Client: The target is 7,8-dihydroneopterin aldolase from Bacteroidota.

Target sequence: MTSRIAIQNMQFHGFHGCLPEEAVIGTTYTVCVEFVFDIKTAAHNDSLEDTIDYGEVFDICKTVMLQRQKLIETVACKMFESLKKRFVMAQSIQLKLCKWHPPIDGPVEQACIILNT

Starting binder: MKSREELLRELERAIRVIYRAIKADPSSRDDVALAAFLLEEFPGFTYQEILEAARRVIREEEQ

Consultant: Every structure and binding outcome here comes from computation rather than experiment.

Client: The first round is p.Leu51Val, in the binder's fourth helix. What does it do?

Consultant: Leu51 rests against the target's Glu21, Glu22 and Ile25. With valine, predicted binding is reduced, and the starting design stays. The model finds no reliable placement for the variant; perhaps the shorter side chain cannot span that patch.

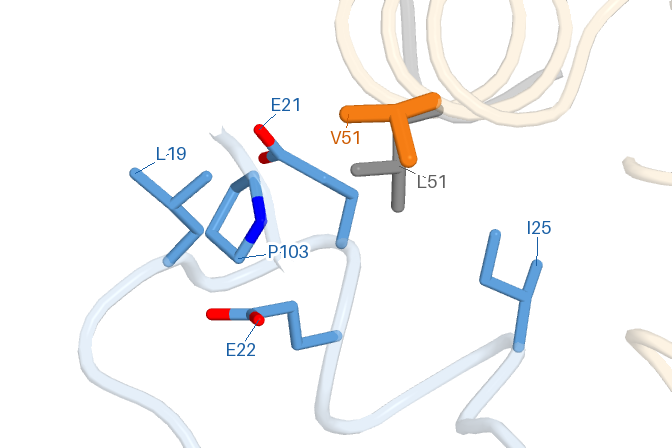
p.Leu51Val near the target's Glu21, Glu22 and Ile25, with the old side chain gray, the new one orange and target residues blue. Throughout, dashed lines are the polar contacts of just the one model drawn; the text counts only contacts that most of the models share.

Client: What about p.Tyr19Trp + p.Tyr47Leu?

Consultant: Tyr19, in the first helix, touches the target's Val24. Tyr47, in the fourth, hydrogen-bonds to the target's Gly26 backbone and meets Thr27 and His101. The pair ranks far lower and is dropped. No convincing complex emerges. Leucine cannot make that side-chain bond, though the bulkier tryptophan may also be responsible.

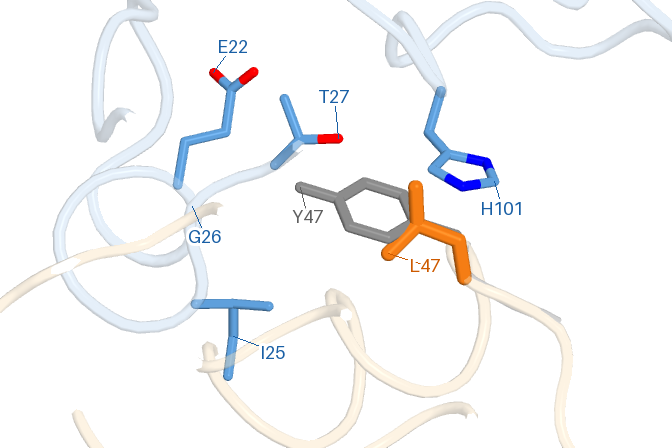
p.Tyr47Leu overlaid on the earlier pose, near the target's Gly26, Thr27 and His101.

Client: And p.Ala33Leu + p.Ala36Ile + p.Leu39Met?

Consultant: Ala33, in a loop, contacts the target's His13. In the third helix, Ala36 and Leu39 only graze the target's His13 and His101, respectively. Predicted binding is essentially unchanged, so we keep the starting design. None of the new side chains holds a contact. Binder residues 34 and 35 lose backbone hydrogen bonds, possibly offset by new packing from Ala35 and Tyr47.

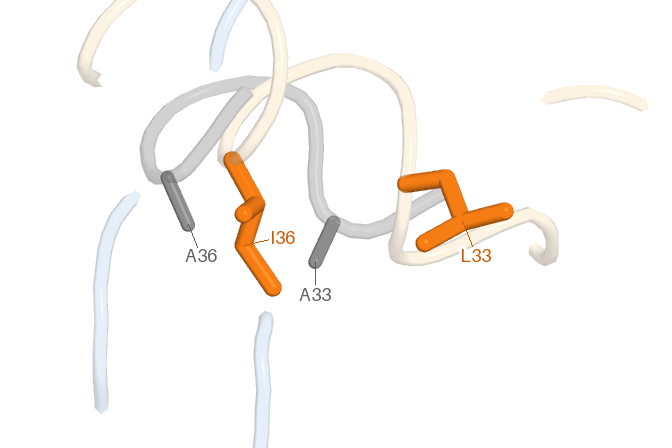
p.Ala33Leu + p.Ala36Ile, with the old binder overlaid on the new pose and no target residue close enough to draw.

Client: Suppose that loop takes p.Ala33Lys alone?

Consultant: This again replaces the alanine against the target's His13. It ranks higher and becomes the best design so far. Lys33 has no stable contact, and the same backbone bonds disappear, but the binder's Ile18, Arg29 and Val32 now meet the target's Val24, Leu66 and Phe15, respectively. The benefit may come indirectly, from a shift in how the binder sits.

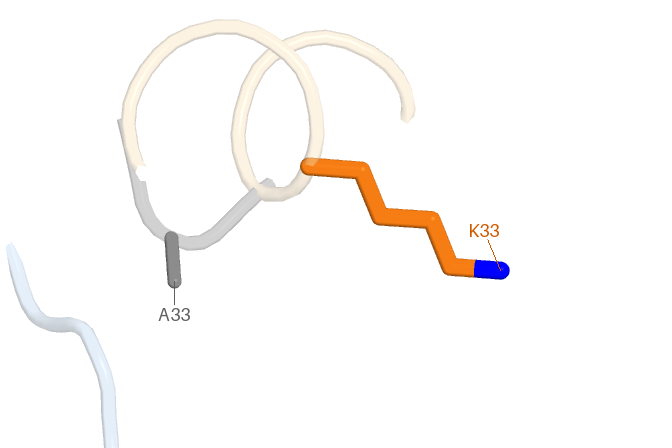
p.Ala33Lys, with the old binder overlaid on the new pose and no target residue within drawing range.

Client: How does p.Val32Pro + p.Tyr47Asp + p.Ala54Gly fare?

Consultant: Val32, in the second helix, touches the target's Phe15. Tyr47 bonds to the target's Gly26 and lies along Ile25, Thr27 and His101, while Ala54, also in the fourth helix, meets the target's Glu21 and Ile25. By the model, this variant is far less likely to bind, and it is discarded. Its placement is uncertain. Proline and glycine can destabilize helices, and aspartate lacks the ring's reach, so any could contribute.

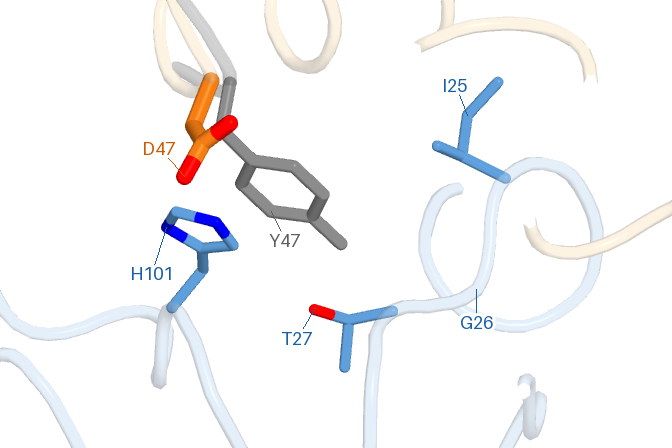
p.Tyr47Asp overlaid on the earlier pose, beside the target's Ile25, Gly26, Thr27 and His101.

Client: Next is p.Ala35Leu + p.Leu51Asp + p.Arg55His.

Consultant: Ala35, in the third helix, touches the target's Phe15. Leu51 covers the target's Glu21 and Ile25, and Arg55, a turn further along, forms a salt bridge with that glutamate. Predicted binding is sharply reduced, so these go no further. There is no dependable pose. Swapping a cationic neighbor for histidine and adding aspartate plausibly disfavors approach to the glutamate, while leucine may crowd position 35.

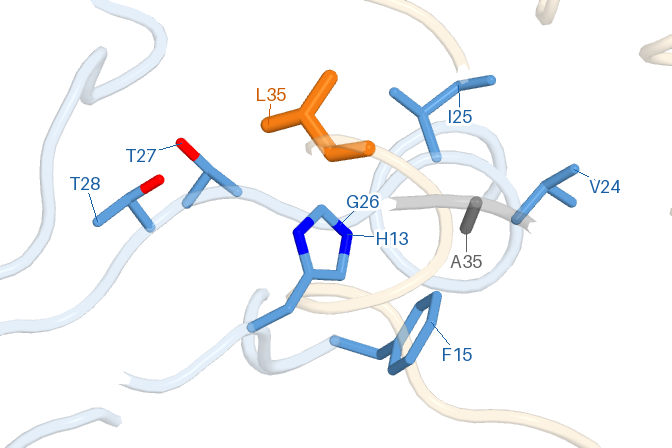
p.Ala35Leu overlaid on the earlier pose, near the target's His13, Phe15 and Ile25.

Client: What happens with p.Leu7Asn?

Consultant: Leu7, in the first helix, has no lasting target contact. The mutation is expected to hurt and is not kept. Asn7 makes no contact either, yet the interface rearranges, undoing the packing gained with Lys33. Losing a hydrophobic side chain might disturb the binder's own fold, but the contacts do not establish that.

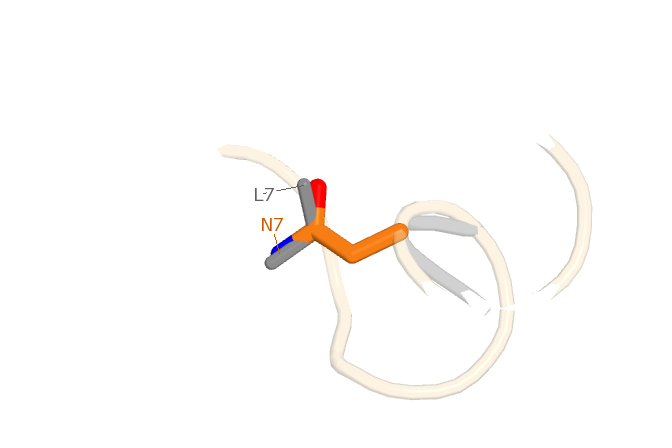
p.Leu7Asn, with the old binder overlaid on the new pose and no target residue near enough to show.

Client: And p.Val32Met + p.Gln48Trp?

Consultant: Val32 lies against the target's Phe15; Gln48, in the fourth helix, has no steady partner. This pair ranks lower and is set aside. Trp48 reaches the target's Pro103, Ile104 and Asp105, but Met32 only brushes His13 and Phe15, and the binder's Ile18 and Ala35 lose their packing. The added surface apparently does not compensate.

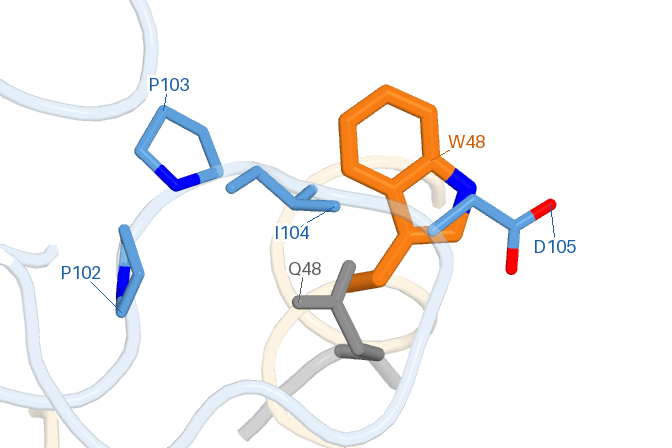
p.Gln48Trp beside the target's Pro102, Pro103, Ile104 and Asp105.

Client: What about p.Val32Ile by itself?

Consultant: It adds one carbon to the valine touching the target's Phe15. Predicted binding is reduced, so valine stays. Ile32 merely skims the target's His13, and neighboring contacts shift much as with methionine. This arrangement seems to accommodate a larger residue poorly.

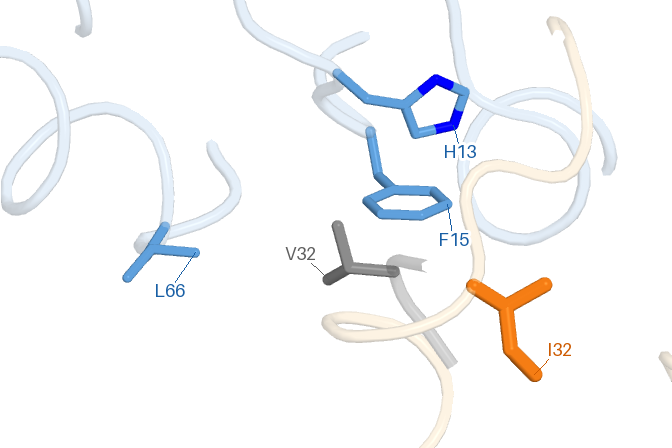
p.Val32Ile with the target's His13, Phe15 and Leu66.

Client: Then p.Arg29Leu + p.Arg55His?

Consultant: Arg29, in the second helix, leans on the target's Leu66, and Arg55 pairs with the target's Glu21. The model makes this variant less likely to bind, and both arginines stay. Leu29 hardly reaches the target's Phe15, and His55 only grazes Glu21. Losing the salt bridge is a plausible cost, though it is not isolated here.

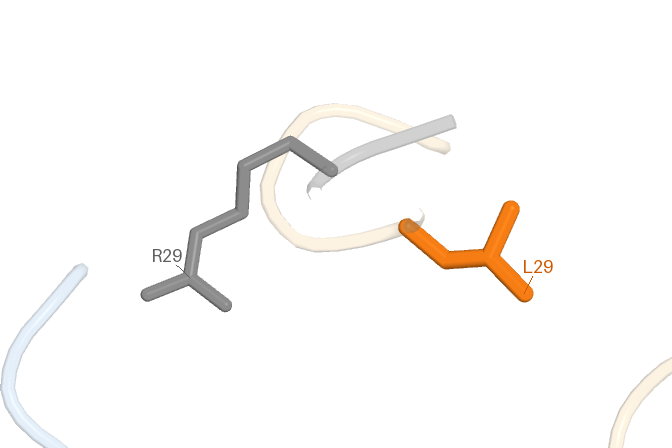
p.Arg29Leu, with the old binder overlaid on the new pose and no target residue close enough to draw.

Client: How about p.Tyr47His + p.Gln48Asn?

Consultant: Tyr47 bonds to the target's Gly26 backbone and contacts Ile25, Thr27 and His101, while Gln48 holds nothing steadily. Predicted binding is improved, giving a new best design so far. His47 retains the Gly26 bond and the packing on Thr27 and His101, and Asn48 adds a hydrogen bond to the target's Ile104 backbone. These compact polar groups seem suited to the exposed backbone, although their contributions cannot be separated.

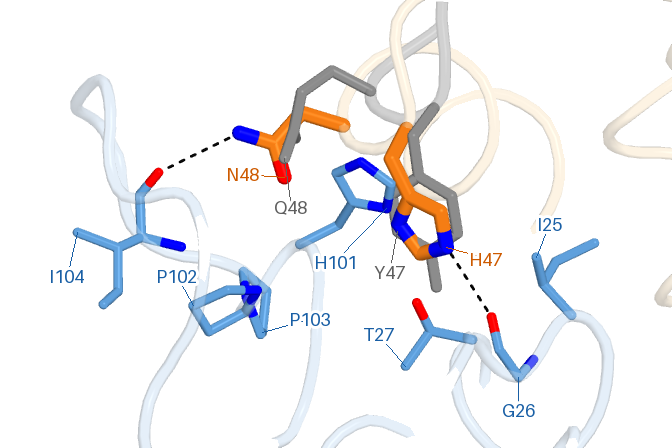
p.Tyr47His + p.Gln48Asn near the target's Gly26, Thr27, His101 and Ile104.

Client: What does p.Ile15Glu + p.Ala54Gln do?

Consultant: The binder's Ile15, in the first helix, and Ala54 both press on the target's Ile25, with Ala54 also touching Glu21. The variant ranks far lower and is dropped. The model cannot place it confidently. Putting a charge and a longer polar group around a hydrophobic side chain probably spoils the fit.

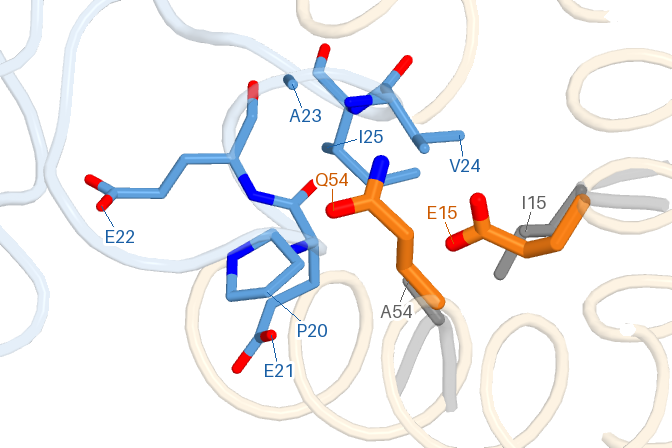
p.Ile15Glu + p.Ala54Gln overlaid on the earlier pose, near the target's Glu21, Val24 and Ile25.

Client: And p.Tyr19Thr + p.Val32Phe + p.Ala54Ser?

Consultant: Tyr19 contacts the target's Val24, Val32 its His13 and Phe15, and Ala54 its Glu21 and Ile25. Together these are expected to hurt badly, and none is retained. No trustworthy pose results. Lost aromatic packing, added bulk and a hydroxyl beside the target's Ile25 are all possible causes.

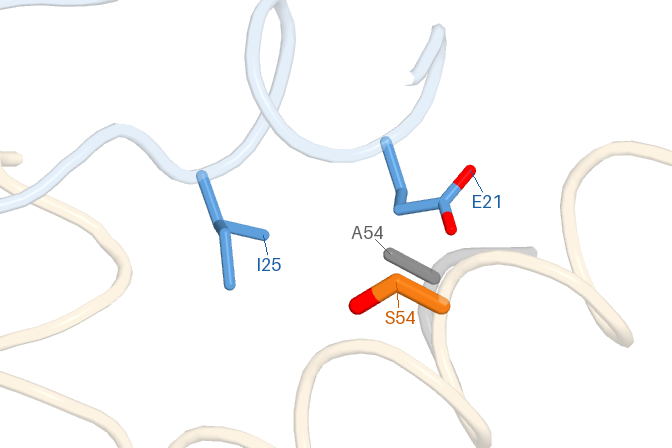
p.Ala54Ser beside the target's Glu21 and Ile25.

Client: What comes of p.Leu34Pro?

Consultant: Leu34 begins the third helix and currently has no stable target contact. Proline ranks higher, and this becomes the best design so far. Pro34 nestles against the target's His13, Phe15 and Ile25, while the binder's Arg29 moves onto Phe15 and bonds to the target's Ala23 backbone, despite nearing the like-charged Arg68. Proline is often comfortable at the start of a helix, and its rigid ring may hold this segment against the target.

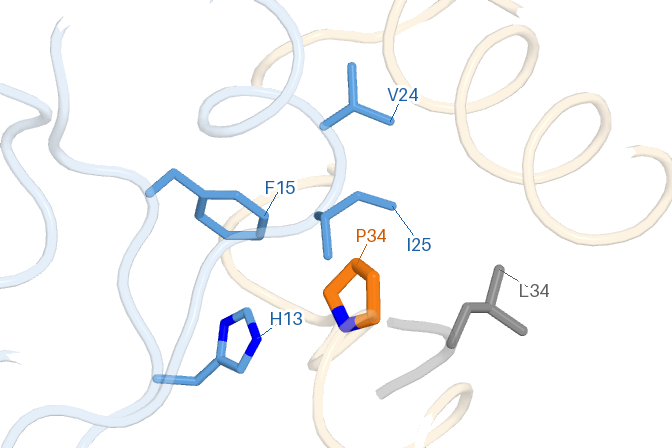
p.Leu34Pro, with the old binder overlaid on the new pose, near the target's His13, Phe15 and Ile25.

Client: Now p.Arg13Glu + p.Val32Ile + p.Ala35Gly?

Consultant: The binder's Arg13, in the first helix, has no steady contact, and Val32 now only brushes the target's His13 and Phe15. Ala35 makes backbone hydrogen bonds to the target's His13 and Ile25 and packs against the latter. By the model, the variant is more likely to bind, so all three are carried forward. Gly35 keeps those bonds, Glu13 and Ile32 make no lasting contact, and the binder's Leu39 gains the target's His101. Glycine may allow a closer approach, but no single mutation can be credited. Isoleucine may be tolerated now because position 32 matters less to the interface.

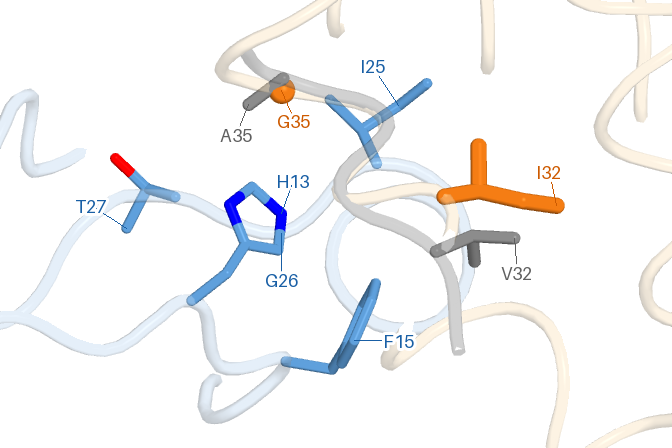
p.Val32Ile + p.Ala35Gly near the target's His13, Phe15 and Ile25.

Client: What does p.Leu51Val do in this background?

Consultant: Leu51 spans the target's Glu21, Glu22 and Ile25. Predicted binding is greatly reduced, and leucine stays. Val51 reaches only Glu21, supporting the idea from the first round that this position needs leucine's length.

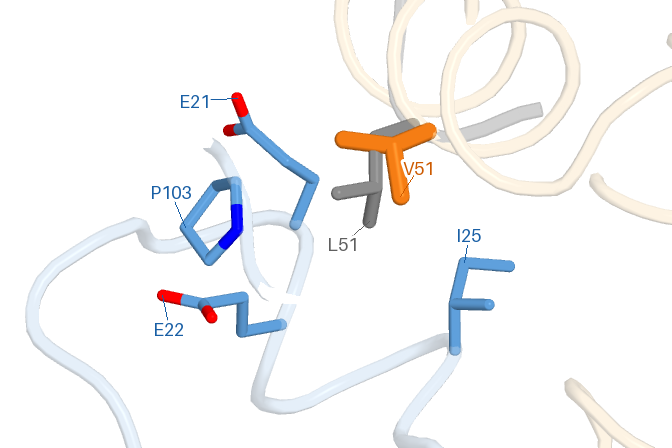
p.Leu51Val with the target's Glu21, Glu22, Ile25 and Pro103.

Client: And p.Ile15Phe + p.Ala33Lys's replacement, p.Lys33Leu?

Consultant: The binder's Ile15 sits on the target's Ile25, and Lys33 now lies against the target's His13. The pair ranks far lower and is discarded. The new phenylalanine touches the target's Val24 and Ile25, and Leu33 keeps His13, but the binder's Asp30, Leu39 and Ile58 lose contacts with the target's Leu66, His101 and Val24, respectively. The ring may push the binder out of position, though losing lysine could matter too.

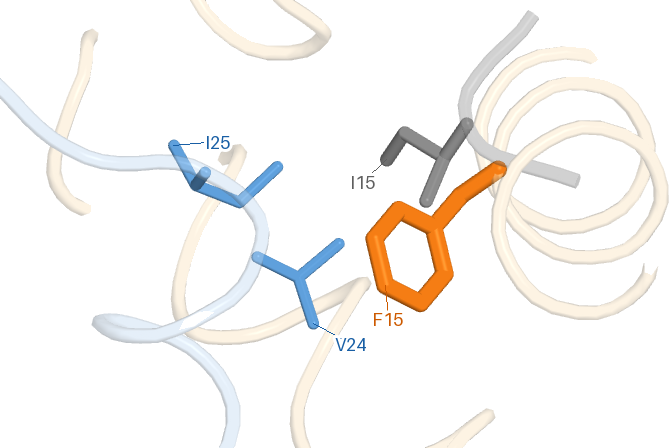
p.Ile15Phe beside the target's Val24 and Ile25.

Client: What about p.Pro34Thr + p.Leu39Asn + p.Ile50Val?

Consultant: Pro34 touches the target's Phe15 and Ile25, Leu39 its His101, and Ile50, in the fourth helix, its Ile25. These are expected to hurt severely and are not kept. Val50 still reaches Ile25, but Thr34 and Asn39 hold no contact, and the bonds from Gly35 to the target's Ile25 and from His47 to its Gly26 vanish. The polar replacements may unseat the third helix.

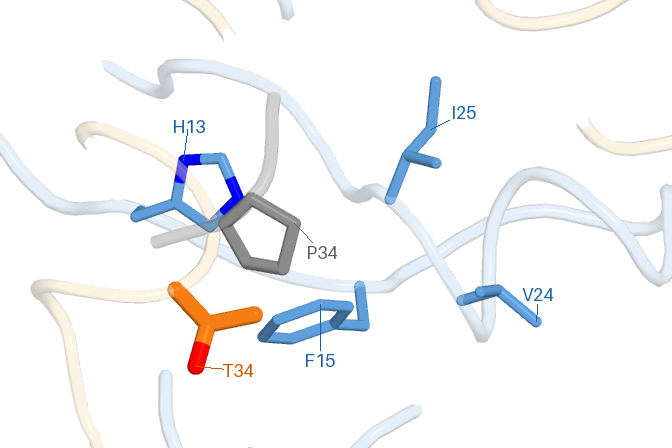
p.Pro34Thr near the target's His13, Phe15, Val24 and Ile25.

Client: Which design is best overall?

Consultant: The one from round fifteen, carrying p.Arg13Glu + p.Val32Ile + p.Ala33Lys + p.Leu34Pro + p.Ala35Gly + p.Tyr47His + p.Gln48Asn. It ranks far higher than the start, with a confidently predicted interface.

Final binder: MKSREELLRELEEAIRVIYRAIKADPSSRDDIKPGAFLLEEFPGFTHNEILEAARRVIREEEQ

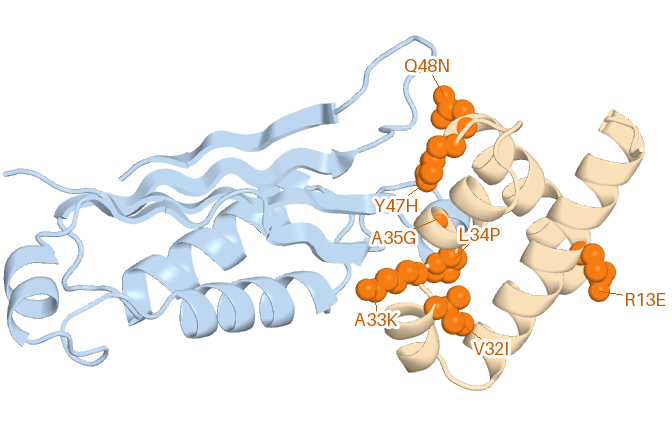
The whole final complex, with the target pale blue, the binder pale orange and side chains that differ from the start as orange spheres.

Client: So what does this target want from a binder?

Consultant: The predictions favor a snug nonpolar pocket around the target's Ile25, formed by the binder's Ile15, Pro34, Ile50, Leu51 and Ala54, with Tyr19, Ile22 and Ile58 covering the target's Val24. The clearest single-mutation evidence supports leucine at 51, proline at 34 and lysine at 33.

Around that pocket, they favor a small residue at binder position 35, whose backbone bonds to the target's His13 and Ile25, and hydrogen-bonding side chains at 47 and 48 for the target's Gly26 and Ile104 backbone. The binder's Arg29 and Arg55 supply reach and polar contacts to the target's Ala23 and Glu21, respectively, while Leu39 rests on its His101.

They argue against shortening Leu51 or making Leu7 polar. Less certainly, since these changes come in combinations, avoid charge or extra bulk around the target's Ile25, polar replacements at binder positions 34 and 39, and losing the ring at 47.